# Antibody Fv mutations at the MutS2 Smr domain interface

Target, the Smr domain of *Streptococcus thermophilus* endonuclease MutS2: LDLRGKRYEEAMQELDAFIDQALLNNMSQVEIIHGIGTGVIRDAVTKYLRRHRHVKNFEYAPQSAGGSGCTIATLG

Starting Fv: VH: QVQLQQSGPELVKPGASVKMSCKASGYTFTDYLIGWVKQRTGQGLEWIGEINPFRGDAYYNEKFKDKATLTADKSSNTAYMQLSSLTSEDSAVYFCARIYSYSVPAFDYWGQGTTVTVSS VL: DIELTQSPASLSASVGETVTITCRASGNIYGVLAWYQQKQGKSPQLLVYKASTLADGVPSRFSGSGSGTQYSLKINSLQPEDFGSYYCQHDLDWDQWTFGGGTKLEIK

A model of the two together, with the target as the first chain:
């Protein structure tokens, strides 16, 4: 999922829909590209994931795969 | 019907600790985070922290990280807050509240509050 | 950190009047704002989330509006049960839920 360049409300609606769809399709891991920017979208994504009952773990991608501009979430 | 039932009032001495409870009913306890809010007499609301009862991880307002400890017991559907090293500044009503949504967070259901009075 | 400034701090009004309470944010909060009502001696109750969405069971005489840094709660045709304190709130700062200072609504 790529959230770069999106407004806050649009980004969070797309994130919520994306995670719901990933769970319905039994995906175990997803990538969320949010960028760094001012940090508003990145921080919002991080708080969403830490609060979600079906997110087992999440971490920034390796530097070679986007670093702190991309979050990898493990679903369960 | 969603309910958060908090433990009764506490009268404690400075330097002591207190542990209060927040028992949830009417919903799946592990599906929602529980937040804790302080209110001193005649004053506004101040967030202390929140706990994810599914994973057990807690997140704190920096002001309270050395004061409050949040835990949850899935088997009894109960969240707990312990306050340590009590002073008169800790005399307040403490609420637990359920966090409504992951993406649009708000506190949709509140406990009745636990009054803590710290007296010398 | 994004602070919330509520105005007025207190307000006197009569049953049947319409009142508006405002909440100004020191930075953009993107419509992620909630309003709570707290009657004296009671816990807060959620009225509005996402700036304008009424919580379940909240009478339609309550309405929220606003965007960016300016938000308001309007109460049409005040009822005796509407008197109390009102708080706005956002959670956009890292590891902090921020409440406004409150507005006390008293019967005239």
């Amino acid at each position: 999922l790529d959230l770069r360049g999106k407004r806050y409300e649009e980004a969070m609606q797309e994130l919520d829909a994306f995670i719901d769809q990933a769970l319905l399709n039994n995906m175990s891991q997803v990538e969320i590209i949010h960028g760094i920017g001012t940090g508003v979208i990145r921080d919002a994504v991080t708080k969403y994931l830490r609060r979600h009952r079906h997110v087992k773990n999440f971490e920034y991608a390796p530097q070679s795969a986007g670093g702190s501009g991309c979050t990898i979430a493990t679903l369960g | 019907q969603v309910q958060l039932q908090q433990s009764g009032p506490e009268l404690v001495k400075p330097g002591a600790s207190v542990k209060m409870s927040c028992k949830a009913s009417g919903y799946t306890f592990t599906d929602y985070l529980i937040g804790w809010v302080k209110q001193r007499t005649g004053q506004g609301l101040e967030w202390i922290g929140e706990i994810n009862p599914f994973r057990g991880d807690a997140y704190y307002n920096e002001k309270f990280k050395d004061k409050a400890t949040l835990t949850a017991d899935k088997s009894s559907n109960t969240a707990y807050m312990q306050l340590s090293s009590l002073t008169s500044e800790d005399s307040a009503v403490y609420f637990c509240a359920r966090i409504y949504s992951y993406s649009v967070p708000a506190f949709d259901y509140w406990g009745q509050g636990t009054t803590v009075t710290v007296s010398s | 950190d994004i602070e919330l400034t509520q105005s007025p701090a207190s307000l006197s009004a009569s049953v049947g009047e319409t009142v508006t309470i405002t909440c100004r944010a020191s930075g953009n909060i993107y419509g992620v704002l909630a309003w709570y009502q707290q009657k004296q001696g009671k816990s807060p109750q959620l009225l509005v989330y996402k700036a304008s969405t009424l919580a379940d069971g909240v009478p339609s005489r309550f309405s929220g509006s606003g965007s960016g840094t300016q938000y308001s709660l309007k109460i049409n045709s005040l009822q005796p049960e509407d008197f109390g304190s009102y708080y706005c709130q956002h959670d956009l700062d890292w590891d902090q839920w921020t409440f406004g200072g409150g507005t006390k609504l008293e019967i005239k």

The site centred on the target's basic Lys47–Arg53 stretch, running from helix into loop, and included helical residues around Tyr8. Binder residues are marked VH or VL and numbered sequentially along each chain; unmarked residues are the target's. All structures and binding outcomes were computed, not measured. Each round mutated the baseline, the best design so far.

## Round 1: VH L33F/R55P

VH Leu33 lay against Arg51, while VH Arg55 hydrogen-bonded to the backbone of Arg50, His52 and Val55. Replacing both was predicted to be damaging. The variant could not be placed reliably, but proline cannot donate those bonds, a plausible liability.

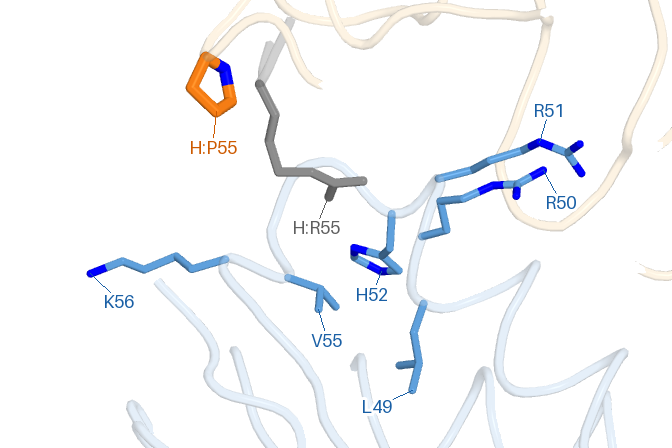
VH R55P near Arg50, His52 and Val55, with the old side chain gray, the new orange and target residues blue. Dashes in these pictures mark polar contacts in a single prediction; the text counts only contacts that most of the models share.

## Round 2: VH R55S/Y59W, VL Y30R

VH Arg55 and VH Tyr59 both met Arg50; VL Tyr30 touched Tyr8 and Val40. Predicted affinity decreased. The binding geometry was again uncertain, although serine was probably too short to reach the target backbone.

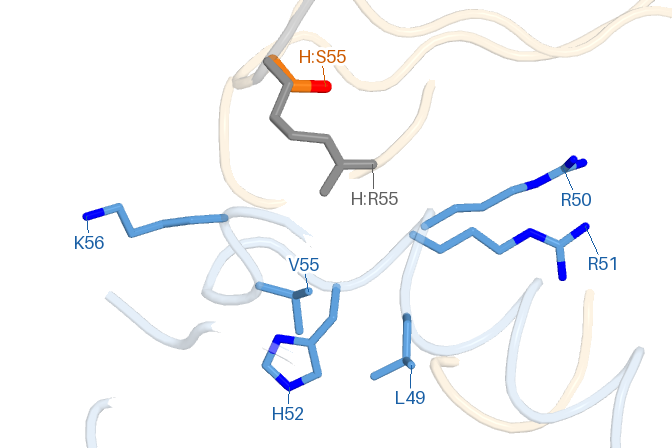
VH R55S, overlaid on the baseline pose, near Arg50, His52 and Val55.

## Round 3: VH S103P, VL V32F

VH Ser103 contacted Tyr48, and VL Val32 contacted Tyr8. The mutations were predicted to destabilize the complex. No dependable arrangement emerged, leaving loop distortion by proline or crowding by phenylalanine as conjectures.

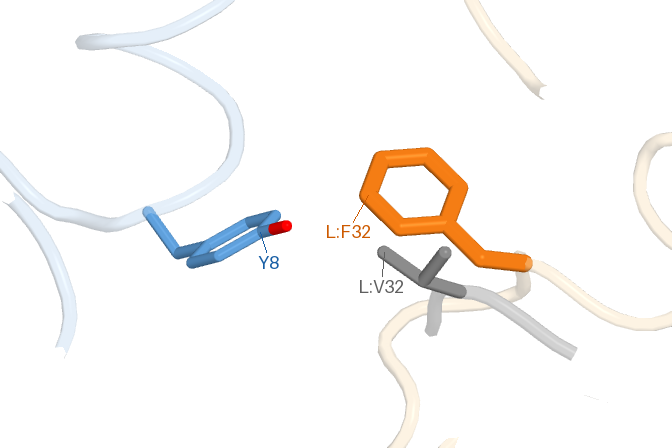
VL V32F beside Tyr8.

## Round 4: VL L92I/W94L

In CDR-L3, VL Leu92 rested on Tyr8 and VL Trp94 on Asp43 and Thr46. The pair was predicted to be advantageous and became the baseline. VL Ile92 kept Tyr8 and added a main-chain hydrogen bond to Lys47, while VL Leu94 extended its contacts to Lys47 and Arg50. Closer seating against the helix may have outweighed a lost salt bridge between VH Glu50 and Arg50.

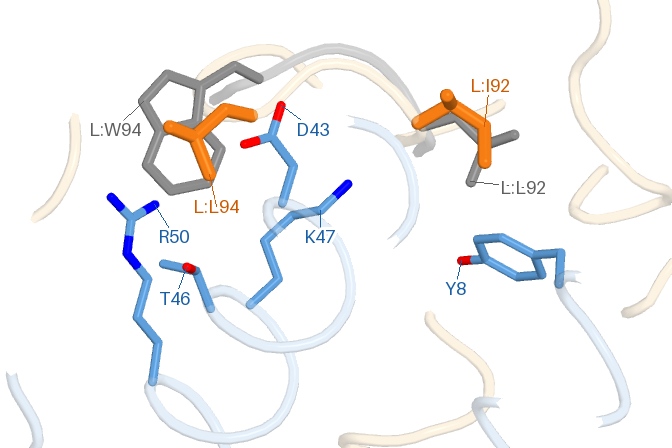
VL L92I/W94L with Tyr8, Asp43, Thr46, Lys47 and Arg50.

## Round 5: VH N52Q/S103Y

VH Asn52 bonded to the Arg50 backbone, and VH Ser103 touched only Tyr48. Predicted affinity increased, and both mutations were carried forward. VH Gln52 bonded to the Arg51 backbone and lay against Arg51 and Arg53; VH Tyr103 spread across Met12, Gln13, Asp16 and Tyr48. Arg53 also gained VH Thr30 and VH Phe54 as partners, while losing packing with VH Asp31. The longer side chains probably covered previously unused surface.

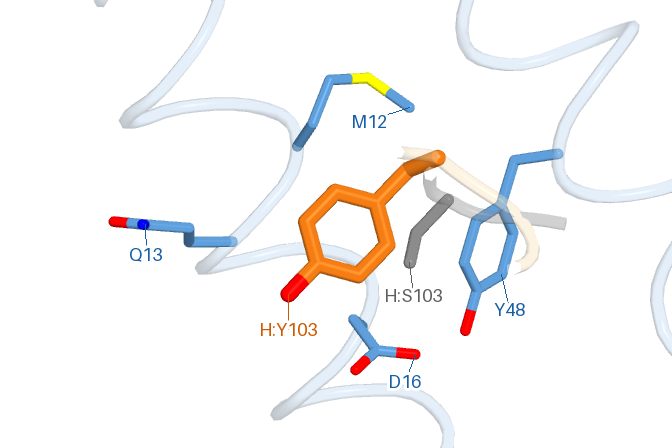
VH S103Y with Met12, Gln13, Asp16 and Tyr48.

## Round 6: VL I92V/L94V

VL Ile92 packed against Tyr8, and VL Leu94 spanned Asp43, Thr46 and Lys47. Shortening both was predicted to be damaging. VL Val92 lost Tyr8 and VL Val94 retained only Asp43, suggesting that valine lacked the necessary reach.

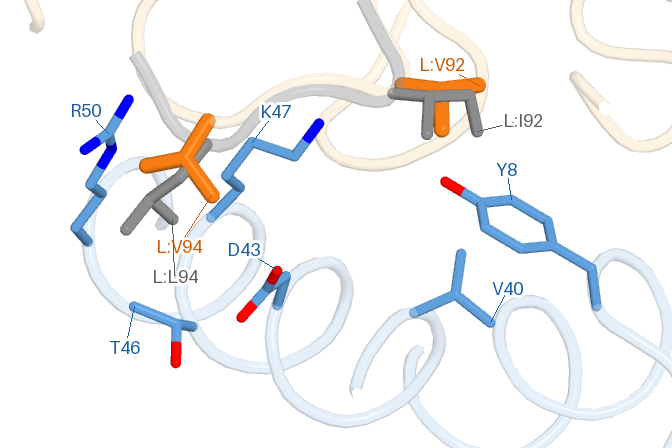
VL I92V/L94V with Tyr8, Asp43, Thr46 and Lys47.

## Round 7: VH E50D/R55Y

VH Glu50 formed a salt bridge with Arg51; VH Arg55 bonded to the backbone of Arg50, His52, Arg53 and Val55. This combination was predicted to destabilize the complex. VH Asp50 apparently fell short of Arg51. VH Tyr55 packed toward Lys56 but lost the Arg50 and His52 bonds, perhaps because a single hydroxyl serves clustered carbonyls poorly.

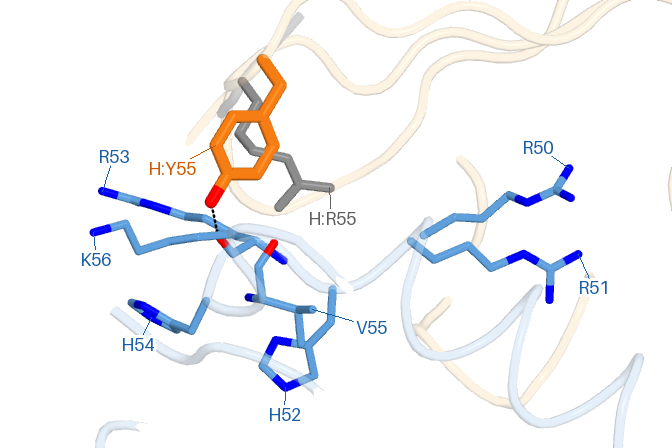
VH R55Y beside the Arg50–Lys56 segment.

## Round 8: VH T28S, VL D95E

VH Thr28 grazed Arg53, and VL Asp95 paired with Arg50. The mutations were predicted to be tolerated, with little change, and were not kept. Both interactions persisted, suggesting that either acid could reach the flexible Arg50.

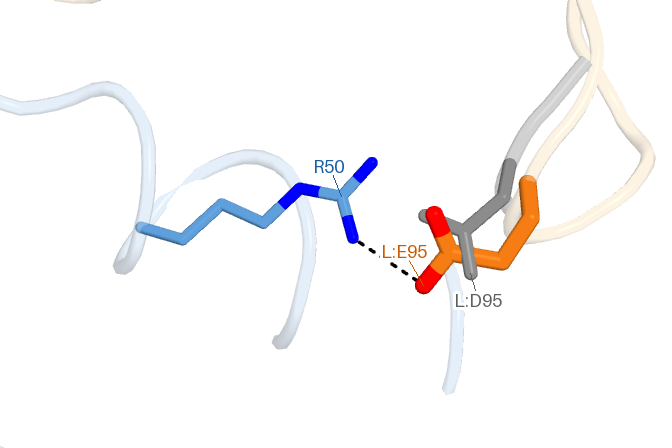
VL D95E with Arg50.

## Round 9: VH Q52N/Y102T

VH Gln52 engaged Arg51 and Arg53, while VH Tyr102 contacted Tyr48, Arg51 and His52 and bonded to the Arg53 backbone. Predicted affinity decreased. VH Asn52 returned to the Arg50 backbone, and VH Thr102 kept the packing without the bond. VH Thr30, VH Phe54 and VH Arg55 also released Arg53, so a looser hold on this loop was the likely cost.

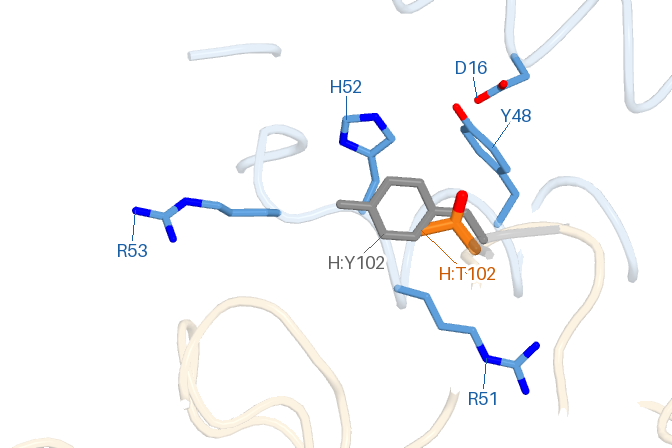
VH Y102T with Tyr48, Arg51, His52 and Arg53.

## Round 10: VH R55K/Y59F/A106V

VH Arg55 bonded along the target backbone, VH Tyr59 lay against Arg50, and VH Ala106 made no lasting contact. Together the mutations were predicted to stabilize the complex, giving a new baseline. VH Lys55 kept the Arg50, His52 and Val55 bonds, and VH Phe59 kept Arg50. VH Val106 stayed off the target, but neighbouring VH Pro105 now met Arg51. A subtle CDR-H3 shift may have helped, though no single mutation could be credited.

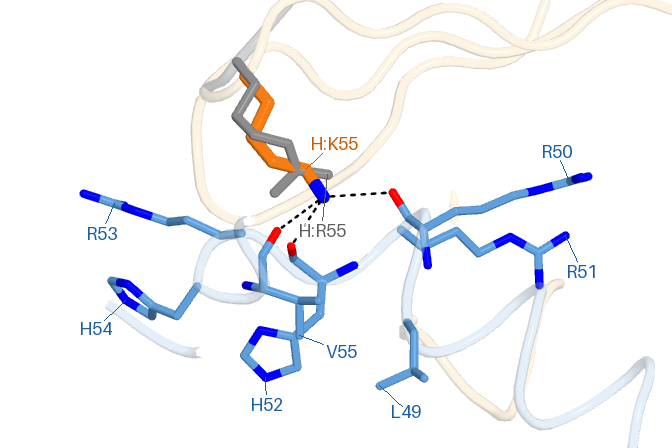
VH R55K with Arg50, His52, Arg53 and Val55.

## Round 11: VH L33Q, VL I92L

VH Leu33 contacted Arg51; VL Ile92 touched Tyr8 and bonded through its main chain to Lys47. Predicted affinity decreased sharply. VH Gln33 gained a bond to the Arg51 backbone, whereas VL Leu92 lost the Lys47 bond. Burying a polar amide may have been costly, but the contacts did not fully explain so large a drop.

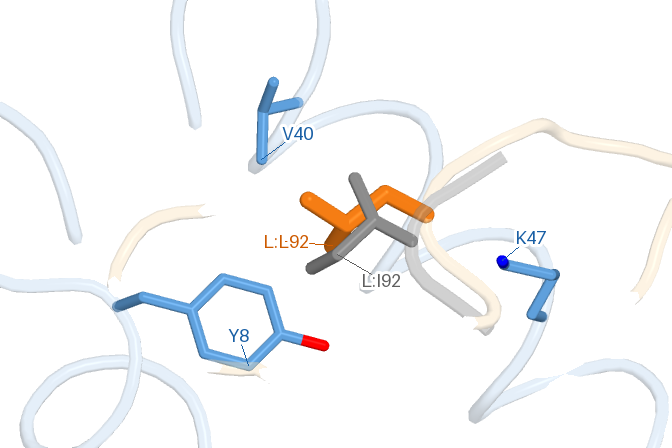
VL I92L with Tyr8, Val40 and Lys47.

## Round 12: VH Q52N/Y102R

VH Gln52 and VH Tyr102 both engaged Arg51 and Arg53. Replacing them was predicted to be severely damaging. VH Arg102 formed salt bridges with Asp16 and Asp20 but left Arg51 and Arg53, and VH Asn52 made only glancing contact. The new charge pairs apparently could not compensate, and nearby target arginines may have repelled the added cation.

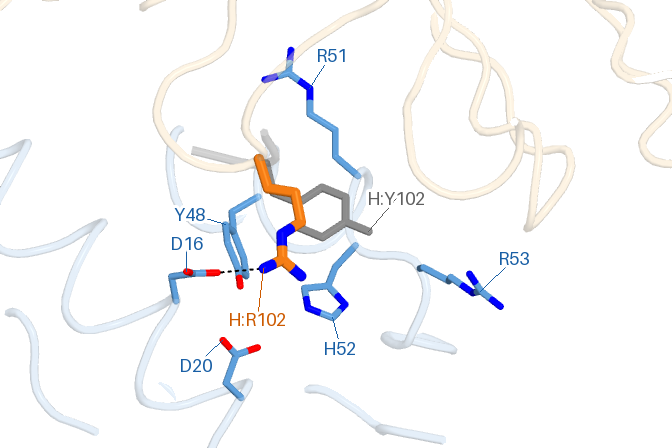
VH Y102R with Asp16, Asp20, Tyr48, Arg51 and Arg53.

## Round 13: VH D31S, VL Y30H

VH Asp31 paired with Arg53, and VL Tyr30 covered Tyr8 and Val40. The changes were predicted to be roughly neutral, and the baseline stood. VH Ser31 hydrogen-bonded to Arg53, and VL His30 retained Tyr8 but not Val40, which suggested that partial substitutes sufficed here.

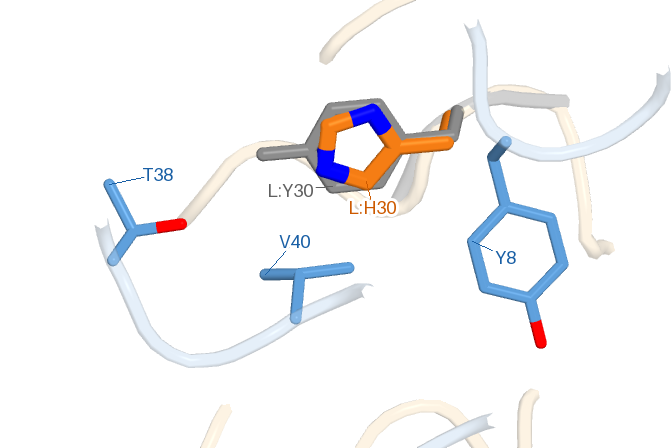
VL Y30H with Tyr8, Thr38 and Val40.

## Round 14: VL Y30G/L94R

VL Tyr30 lay over Tyr8 and Val40, and VL Leu94 over Asp43, Thr46 and Lys47. These mutations were predicted to destabilize the complex strongly. VL Gly30 lost contact, and VL Arg94 packed only against Asp43, though its main chain still bonded to Arg50. Uncovering both patches, with a cation near Lys47 and Arg50, probably accounted for the loss.

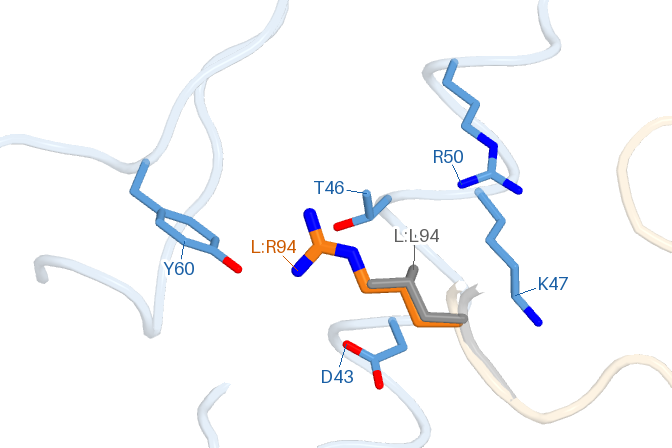
VL L94R with Asp43, Thr46, Lys47 and Arg50.

## Round 15: VL D93T/L94K

VL Asp93 bonded through its main chain to Lys47, beside VL Leu94 on the helix. Predicted affinity decreased. VL Thr93 preserved that bond, but VL Lys94 touched only Asp43, and VL Ile92 lost its Lys47 bond. Although VH Glu50 regained Arg50, lysine seemed a poor replacement for leucine's nonpolar surface.

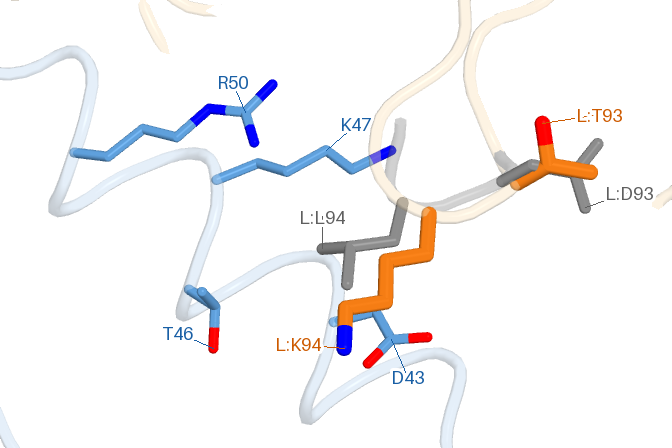
VL D93T/L94K with Asp43, Thr46, Lys47 and Arg50.

## Final design and target preferences

The best design came from round 10, combining VH N52Q/R55K/Y59F/S103Y/A106V with VL L92I/W94L. Its interface was modelled with confidence, and its predicted affinity far exceeded that of the starting Fv.

Final Fv: VH: QVQLQQSGPELVKPGASVKMSCKASGYTFTDYLIGWVKQRTGQGLEWIGEIQPFKGDAFYNEKFKDKATLTADKSSNTAYMQLSSLTSEDSAVYFCARIYSYYVPVFDYWGQGTTVTVSS VL: DIELTQSPASLSASVGETVTITCRASGNIYGVLAWYQQKQGKSPQLLVYKASTLADGVPSRFSGSGSGTQYSLKINSLQPEDFGSYYCQHDIDLDQWTFGGGTKLEIK

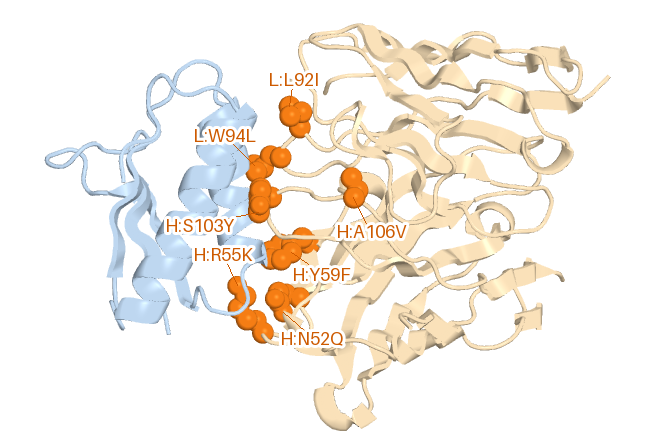
The final complex, with the target pale blue, the binder pale orange and mutated side chains as orange spheres.

The predictions favored acids facing the basic stretch: VH Glu50 at Arg51, VL Asp91 at Lys47 and Arg51, and either acid at VL 95 for Arg50. The target backbone around His52 suited glutamine at VH 52 and a long cationic donor, lysine or arginine, at VH 55. Tyrosines at VH 102 and 103 covered Tyr48 and its surroundings, and a ring at VL 30 covered Tyr8. Leucine at VH 33, isoleucine at VL 92 and leucine at VL 94 supplied the preferred nonpolar packing.

Because mutations were combined, individual assignments remained inferences. With that caveat, the predictions argued against shortening VH 50, VH 52, VL 92 or VL 94, placing proline, serine or tyrosine at VH 55, and introducing positive charge at VL 94 or VH 102.